The starting design was a nanobody of 123 residues, modelled with all three of its binding loops against an Lrp/AsnC family transcriptional regulator from the Stenosarchaea group. The structures, and the effect of every substitution, were inferred from computation rather than measured.

Target sequence: MTVAYVLCVVSSGTEKETLDKLSQYDGVTDSFIVYGEYDIVLKIEVDSTDELRKFMTDVVRNIPAIERTTTLITI

Starting nanobody sequence: QVQLQESGGGLVQPGGSLRLSCAASGDTFLIIQMGWYRQAPGHQRELVAVKPPRGEPDYTESVKGRFTISRDNARKMVYLQMNSLKPEDTAVYYCNAYVPRYYYGKEEEYAYWGQGTQVTVSS

A model of the two together, with the target as the first chain:
Amino acid sequence: MTVAYVLCVVSSGTEKETLDKLSQYDGVTDSFIVYGEYDIVLKIEVDSTDELRKFMTDVVRNIPAIERTTTLITI
Amino acid sequence: QVQLQESGGGLVQPGGSLRLSCAASGDTFLIIQMGWYRQAPGHQRELVAVKPPRGEPDYTESVKGRFTISRDNARKMVYLQMNSLKPEDTAVYYCNAYVPRYYYGKEEEYAYWGQGTQVTVSS
Repeated sequence: MTVAYVLCVVSSGTEKETLDKLSQYDGVTDSFIVYGEYDIVLKIEVDSTDELRKFMTDVVRNIPAIERTTTLITI
Repeated sequence: QVQLQESGGGLVQPGGSLRLSCAASGDTFLIIQMGWYRQAPGHQRELVAVKPPRGEPDYTESVKGRFTISRDNARKMVYLQMNSLKPEDTAVYYCNAYVPRYYYGKEEEYAYWGQGTQVTVSS
């Protein structure tokens, strides 16, 4: 099992819509709109780093409102 | 890709109970909702119950109070507990899972279906 936190910067005014999209996925076990450098924090729990990569490629990077991400994988 | 395998159908008398199970495998982390639909001969497939990974289930009116959908996210299972069964509940029951796909700025929902399990309620 892989636990990661993905920090997202999104286009101004898209925070709620983007959170709502991302929070629906089975792999996203928590999600928050936050203040600071980032706008959204996702907690992702998947079976492997390969599944994390698929989530990033197939979902996150295909959402135009997401301008930048930083991924923190727990050990 | 998501694969679904159903079990638990059968023949039961009116007033009886059955529990349907559905195992999901593959890219299950992409699922946003699982559910059960049913189809009786000569009728359209109809919604029975849906359950998002984290949130409240929803039911078609005719089964409220009699059927309970539940999910075991760790085991990638969805269940349908069917109580107080009536002849009108006779149908093939299908498990399904919805997976959104984003493609060239479009959002498409792929529905994955099991092969179905027969439930027959007769005297």

Residues are numbered sequentially along each chain, not by an antibody scheme. In CDR1 of the binder, Phe29 lay against target Val46, Glu51, Lys54 and Phe55, and the backbone at Phe29 and Ile31 hydrogen-bonded to a target loop at Asp26 and Gly27. Binder Asp27 formed a salt bridge with target Lys54, while binder Leu30, Ile32 and Pro100 gathered around target Tyr25. Target Asp26 met Pro53 and Arg54 from CDR2 and Arg71 from the framework. In CDR3, Tyr102 rested on target Val59 and Asn62.

## Mutant 1: position 27

Changing aspartate 27 to tyrosine made predicted binding stronger. The salt bridge with target Lys54 gave way to packing against the same residue, perhaps because an aromatic ring can lie along the hydrocarbon part of a lysine. Elsewhere, binder Lys76 gained a salt bridge with target Asp26, and binder Leu30 eased away from target Tyr25. This mutant became the working design.

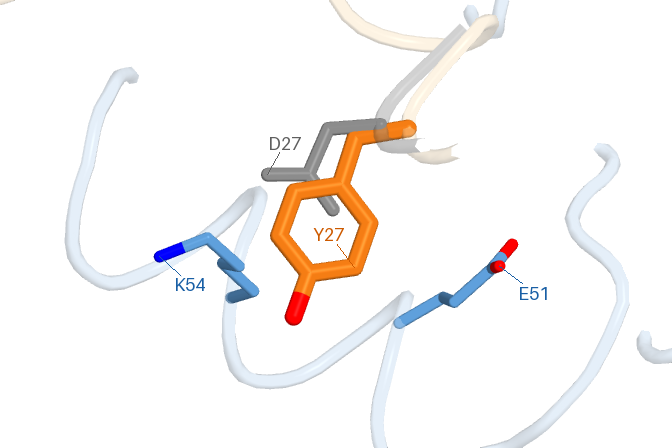
Aspartate 27 to tyrosine beside target Glu51 and Lys54, with the old side chain in gray, the new one in orange and target residues in blue. In every panel, a dashed line is a polar contact in that particular model; the text goes by what most predictions agree on, which may be fewer bonds.

## Mutant 2: positions 31 and 53

Following the substitutions isoleucine 31 to histidine and proline 53 to leucine, predicted binding was greatly reduced. Both original residues had met target Asp26, Ile31 through its backbone and Pro53 through packing. The mutant could not be placed reliably on the target. Crowding around Asp26 was a possible cause, but neither substitution could be singled out, and both were discarded.

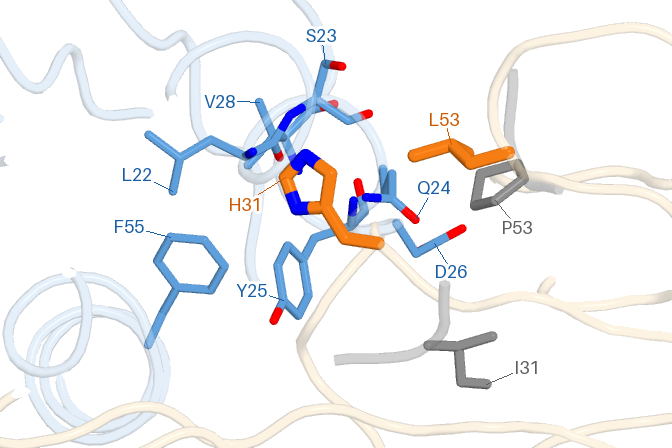
Isoleucine 31 to histidine and proline 53 to leucine, overlaid on the earlier pose near target Gln24, Tyr25 and Asp26.

## Mutant 3: position 30

Leucine 30 to isoleucine, when compared with the working design, produced much looser modelled binding. Leu30 had only grazed target Tyr25, Phe55 and Val59, yet its isomer left no dependable binding geometry. Isoleucine branches closer to the backbone, which may have disturbed the shape of CDR1. Leucine was kept.

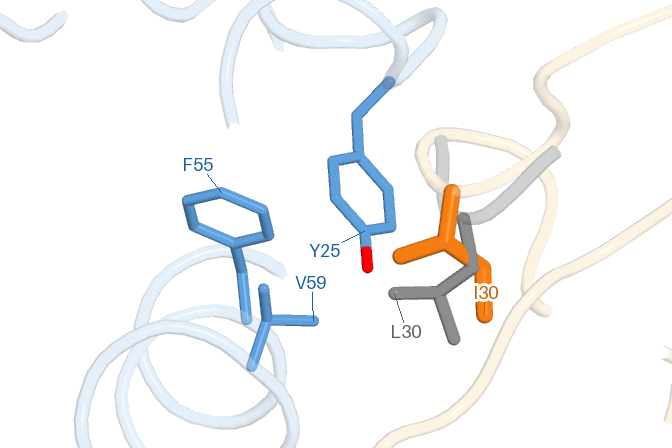
Leucine 30 to isoleucine, with target Tyr25, Phe55 and Val59.

## Mutant 4: position 30

When introduced into this binder, leucine 30 to valine severely impaired predicted binding. No trustworthy complex emerged. Valine shares the β-branch of isoleucine and is shorter, so the two results suggested that this hydrophobic patch suited the shape and reach of leucine. The working design was unchanged.

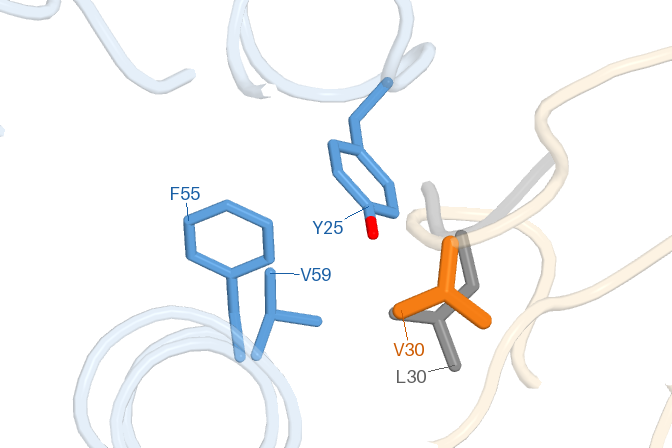
Leucine 30 to valine, with target Tyr25, Phe55 and Val59.

## Mutant 5: position 32

Changing isoleucine 32 to valine made computed binding far weaker. Ile32 had rested against target Gln24 and Tyr25, and with one carbon fewer the binder's placement became uncertain. Since both side chains are β-branched, lost reach toward these residues was the likelier explanation. Isoleucine stayed.

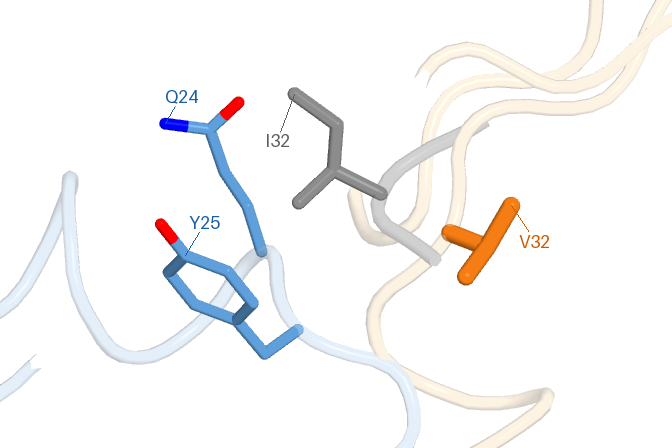
Isoleucine 32 to valine, overlaid on the earlier pose beside target Gln24 and Tyr25.

## Mutant 6: position 26

Following the substitution glycine 26 to alanine, predicted binding was sharply reduced. Binder Gly26 had scarcely reached target Glu51, so its contacts did not explain why the mutant lacked a well-defined complex. Glycine can adopt backbone angles that other residues resist, and the start of CDR1 may have needed them. It was retained.

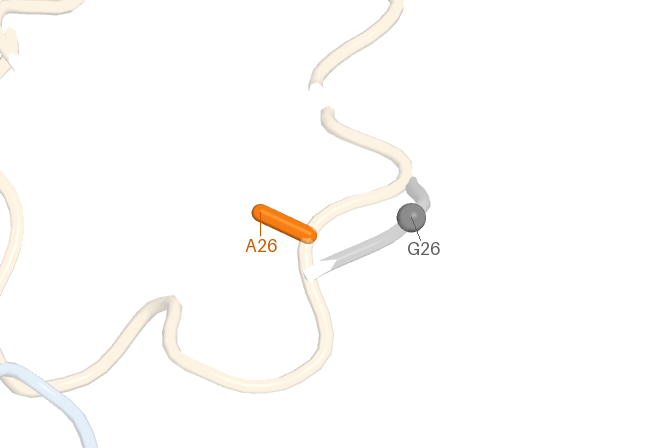
Glycine 26 to alanine, overlaid on the earlier pose, with no target residue near enough to be drawn.

## Mutant 7: positions 29 and 100

Phenylalanine 29 to asparagine together with proline 100 to arginine produced much looser predicted binding than the working design. A small polar group replaced the ring lying against target Val46, Glu51, Lys54 and Phe55, while a long charged chain replaced the proline on target Tyr25. Either could have disrupted nonpolar packing, and no reliable arrangement was found. Neither was carried forward.

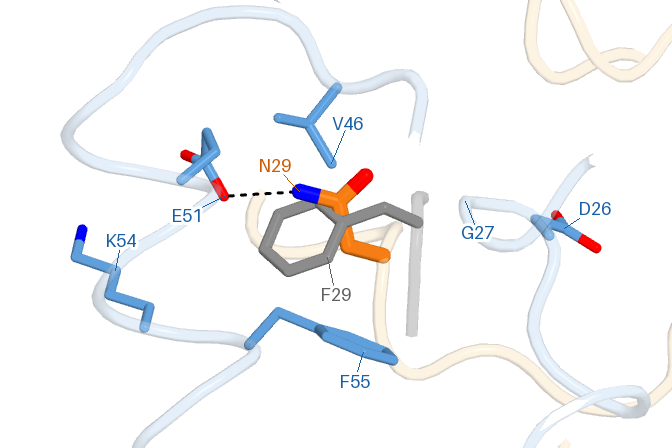
Phenylalanine 29 to asparagine, with target residues including Val46, Glu51, Lys54 and Phe55.

## Mutant 8: positions 53 and 106

When introduced together, proline 53 to serine and lysine 106 to arginine improved predicted binding. Ser53 preserved the packing against target Asp26 and added hydrogen bonds to that residue and to the backbone of target Gln24. Unlike proline, serine can donate such bonds, which suits a loop rich in acceptors.

Binder Ile31 also settled against target Asp26, binder Arg54 lost its bond to the Asp26 backbone, and binder Lys76 moved its salt bridge to target Asp47. Position 106 made no lasting contact before or after, so serine was the more plausible contributor, although it was not tested alone. Both substitutions entered the working design.

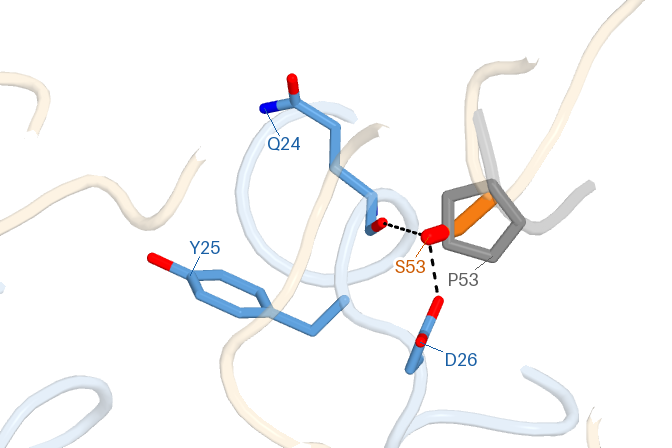
Proline 53 to serine, with target Gln24, Tyr25 and Asp26.

## Mutant 9: positions 26 and 31

Changing glycine 26 to serine and isoleucine 31 to phenylalanine made modelled binding far weaker. Ile31 had both packed against target Asp26 and bonded to its backbone, whereas the mutant had no credible placement. Lost glycine flexibility or the bulk of the new ring would each have been consistent with earlier results at these positions. The pair was dropped.

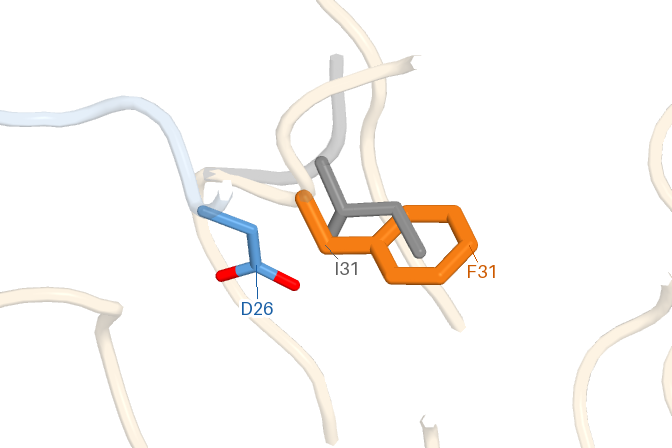
Isoleucine 31 to phenylalanine, overlaid on the earlier pose beside target Asp26.

## Mutant 10: position 100

Following the substitution proline 100 to glycine, predicted binding was enhanced. Proline had pressed against target Tyr25, while glycine only brushed Tyr25 and Val59. However, neighbouring binder Arg101 gained packing and a salt bridge with target Asp58, and binder Leu30 returned to Tyr25. A freer backbone probably let CDR3 adjust to the target helix, repaying the lost contact. Gly100 was carried forward.

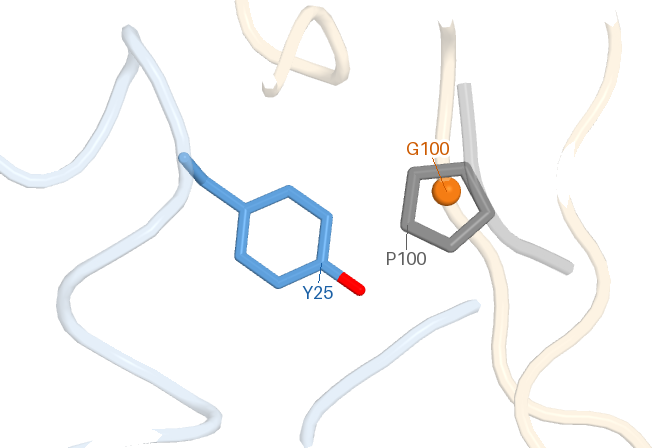
Proline 100 to glycine, with target Tyr25.

## Mutant 11: positions 29 and 98

Phenylalanine 29 to alanine with tyrosine 98 to isoleucine produced predicted binding roughly equivalent to that of the working design. Ala29 kept the backbone hydrogen bond to target Gly27 but lost all the packing of the ring. Binder Leu30 gained contact with target Phe55 and Asp58, which may have compensated. Neither residue at position 98 touched the target consistently. Without a clear gain, the pair was not adopted.

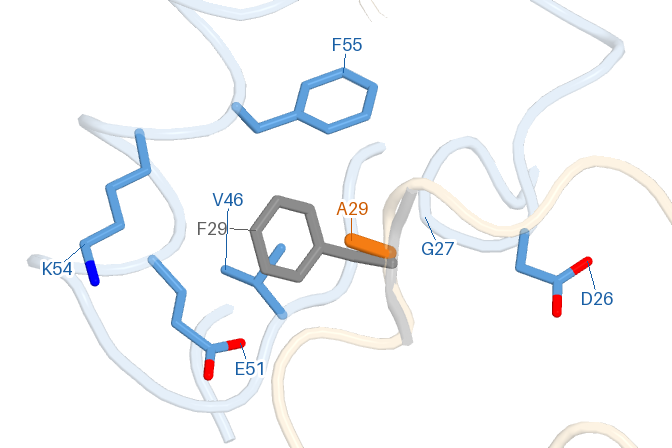
Phenylalanine 29 to alanine, with target residues including Gly27, Val46 and Phe55.

## Mutant 12: position 30

When introduced into the updated working design, leucine 30 to valine greatly impaired computed binding. Leu30 now lay against target Tyr25, and shortening it again left the complex poorly defined. The preference for leucine had thus survived the changes in CDR2 and CDR3, and leucine remained.

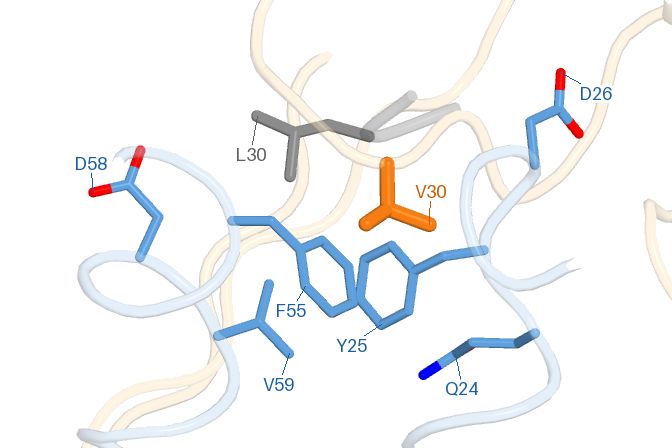
Leucine 30 to valine, overlaid on the earlier pose near target Tyr25, Phe55, Asp58 and Val59.

## Mutant 13: position 29

Changing phenylalanine 29 to alanine alone made predicted binding far weaker. The backbone bond to target Gly27 persisted, but the ring's contacts vanished, as did the packing of binder Leu30 on target Tyr25 and of binder Ser53 on target Asp26. Phe29 was kept.

This mutant differed from mutant 11 only at position 98, so isoleucine there had evidently offset the missing ring. Having no steady contact with the target, it presumably acted through the binder's own structure.

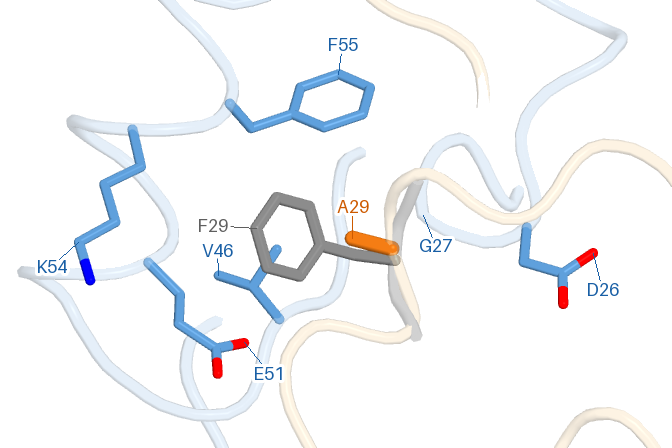
Phenylalanine 29 to alanine, with target Asp26, Gly27, Val46, Glu51, Lys54 and Phe55.

## Mutant 14: position 105

Following the substitution glycine 105 to serine, modelled binding was reduced. Glycine had lightly touched target Asn62 and Pro64, and serine packed against Pro64. The added contact did not account for the decline, which may instead have reflected strain in the CDR3 backbone. Glycine was retained.

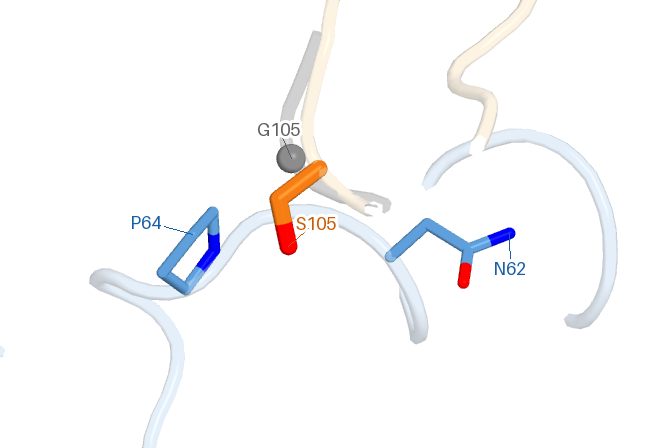
Glycine 105 to serine, with target Asn62 and Pro64.

## Mutant 15: positions 98 and 109

Tyrosine 98 to isoleucine with glutamate 109 to lysine produced tighter predicted binding than the working design. Neither position engaged the target steadily, before or after. Binder Arg54 gained a hydrogen bond to the backbone of target Val28 and lost its packing against target Ser23. An altered loop shape, or a more positive binder facing an acidic target, might have helped, but the contacts settled neither the cause nor the share of each substitution. Both were kept.

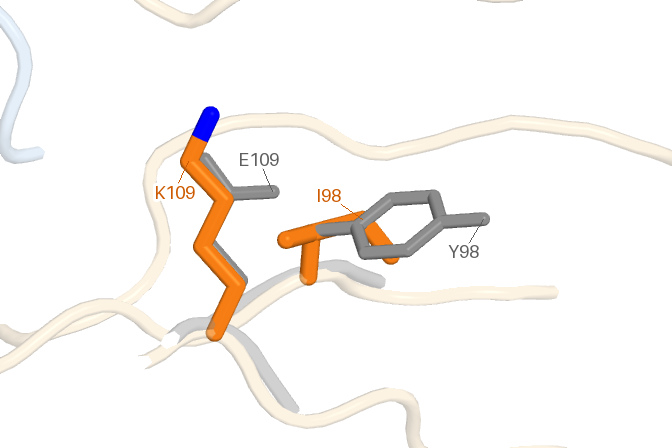
Tyrosine 98 to isoleucine and glutamate 109 to lysine, with no target residue near enough to be drawn.

## Mutant 16: positions 53 and 103

When introduced together, serine 53 to glutamate and tyrosine 103 to histidine severely impaired predicted binding. Ser53 had hydrogen-bonded to target Gln24 and Asp26, while Tyr103 had only skimmed target Asn62. The mutant could not be positioned with confidence. A larger, negative side chain beside Asp26 was a likely cause, although a role for the histidine could not be excluded. Neither substitution was retained.

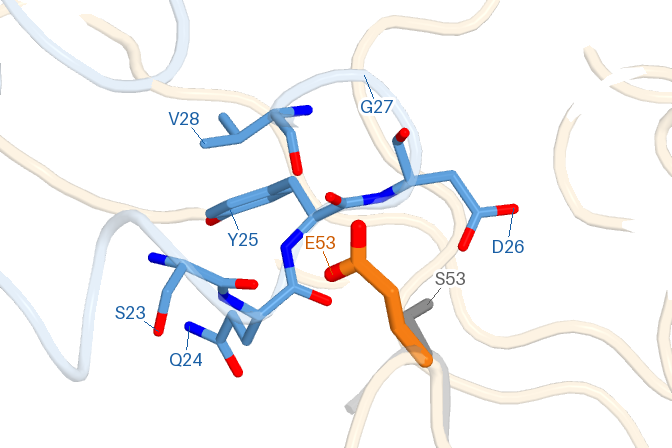
Serine 53 to glutamate, overlaid on the earlier pose beside target Ser23 through Val28.

## The final design and its target

The best design was mutant 15, which had a confidently modelled interface and was predicted to bind far better than the start. It carried aspartate 27 to tyrosine, proline 53 to serine, tyrosine 98 to isoleucine, proline 100 to glycine, lysine 106 to arginine and glutamate 109 to lysine.

Final nanobody sequence: QVQLQESGGGLVQPGGSLRLSCAASGYTFLIIQMGWYRQAPGHQRELVAVKPSRGEPDYTESVKGRFTISRDNARKMVYLQMNSLKPEDTAVYYCNAIVGRYYYGREEKYAYWGQGTQVTVSS

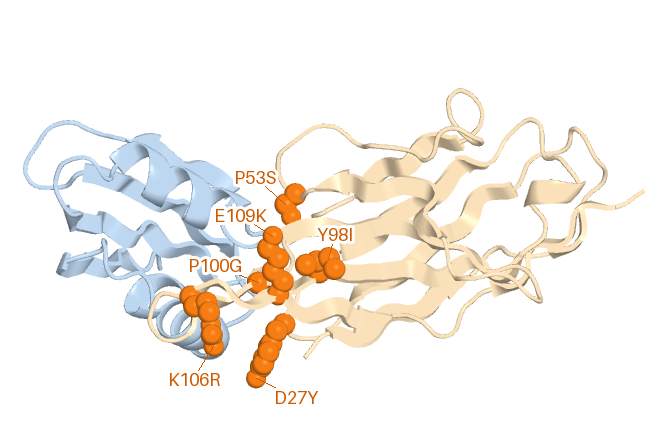
The final complex, with the target in pale blue, the binder in pale orange and the side chains that differ from the start as orange spheres.

The predictions favored a closely fitted, largely hydrophobic CDR1: Tyr27 against target Lys54, Phe29 on the patch around target Val46 and Phe55, Leu30 and Ile32 at target Tyr25, and Ile31 along target Asp26. Around Asp26 they favored a small hydrogen-bond donor at binder position 53, with framework Arg71 and Lys76 pairing with target Asp26 and Asp47, respectively. In CDR3 they favored glycine at position 100, alongside Arg101 paired with target Asp58 and Tyr102 against target Lys21, Val59, Asn62 and Ile63.

The binder changes to avoid, by the same predictions, were β-branching at position 30, shortening Ile32, removing the Phe29 ring without compensation, and adding side chains at Gly26 or Gly105. Aromatic residues at position 31 and bulky or acidic ones at position 53 also appeared unfavorable, though they were tested only in double mutants.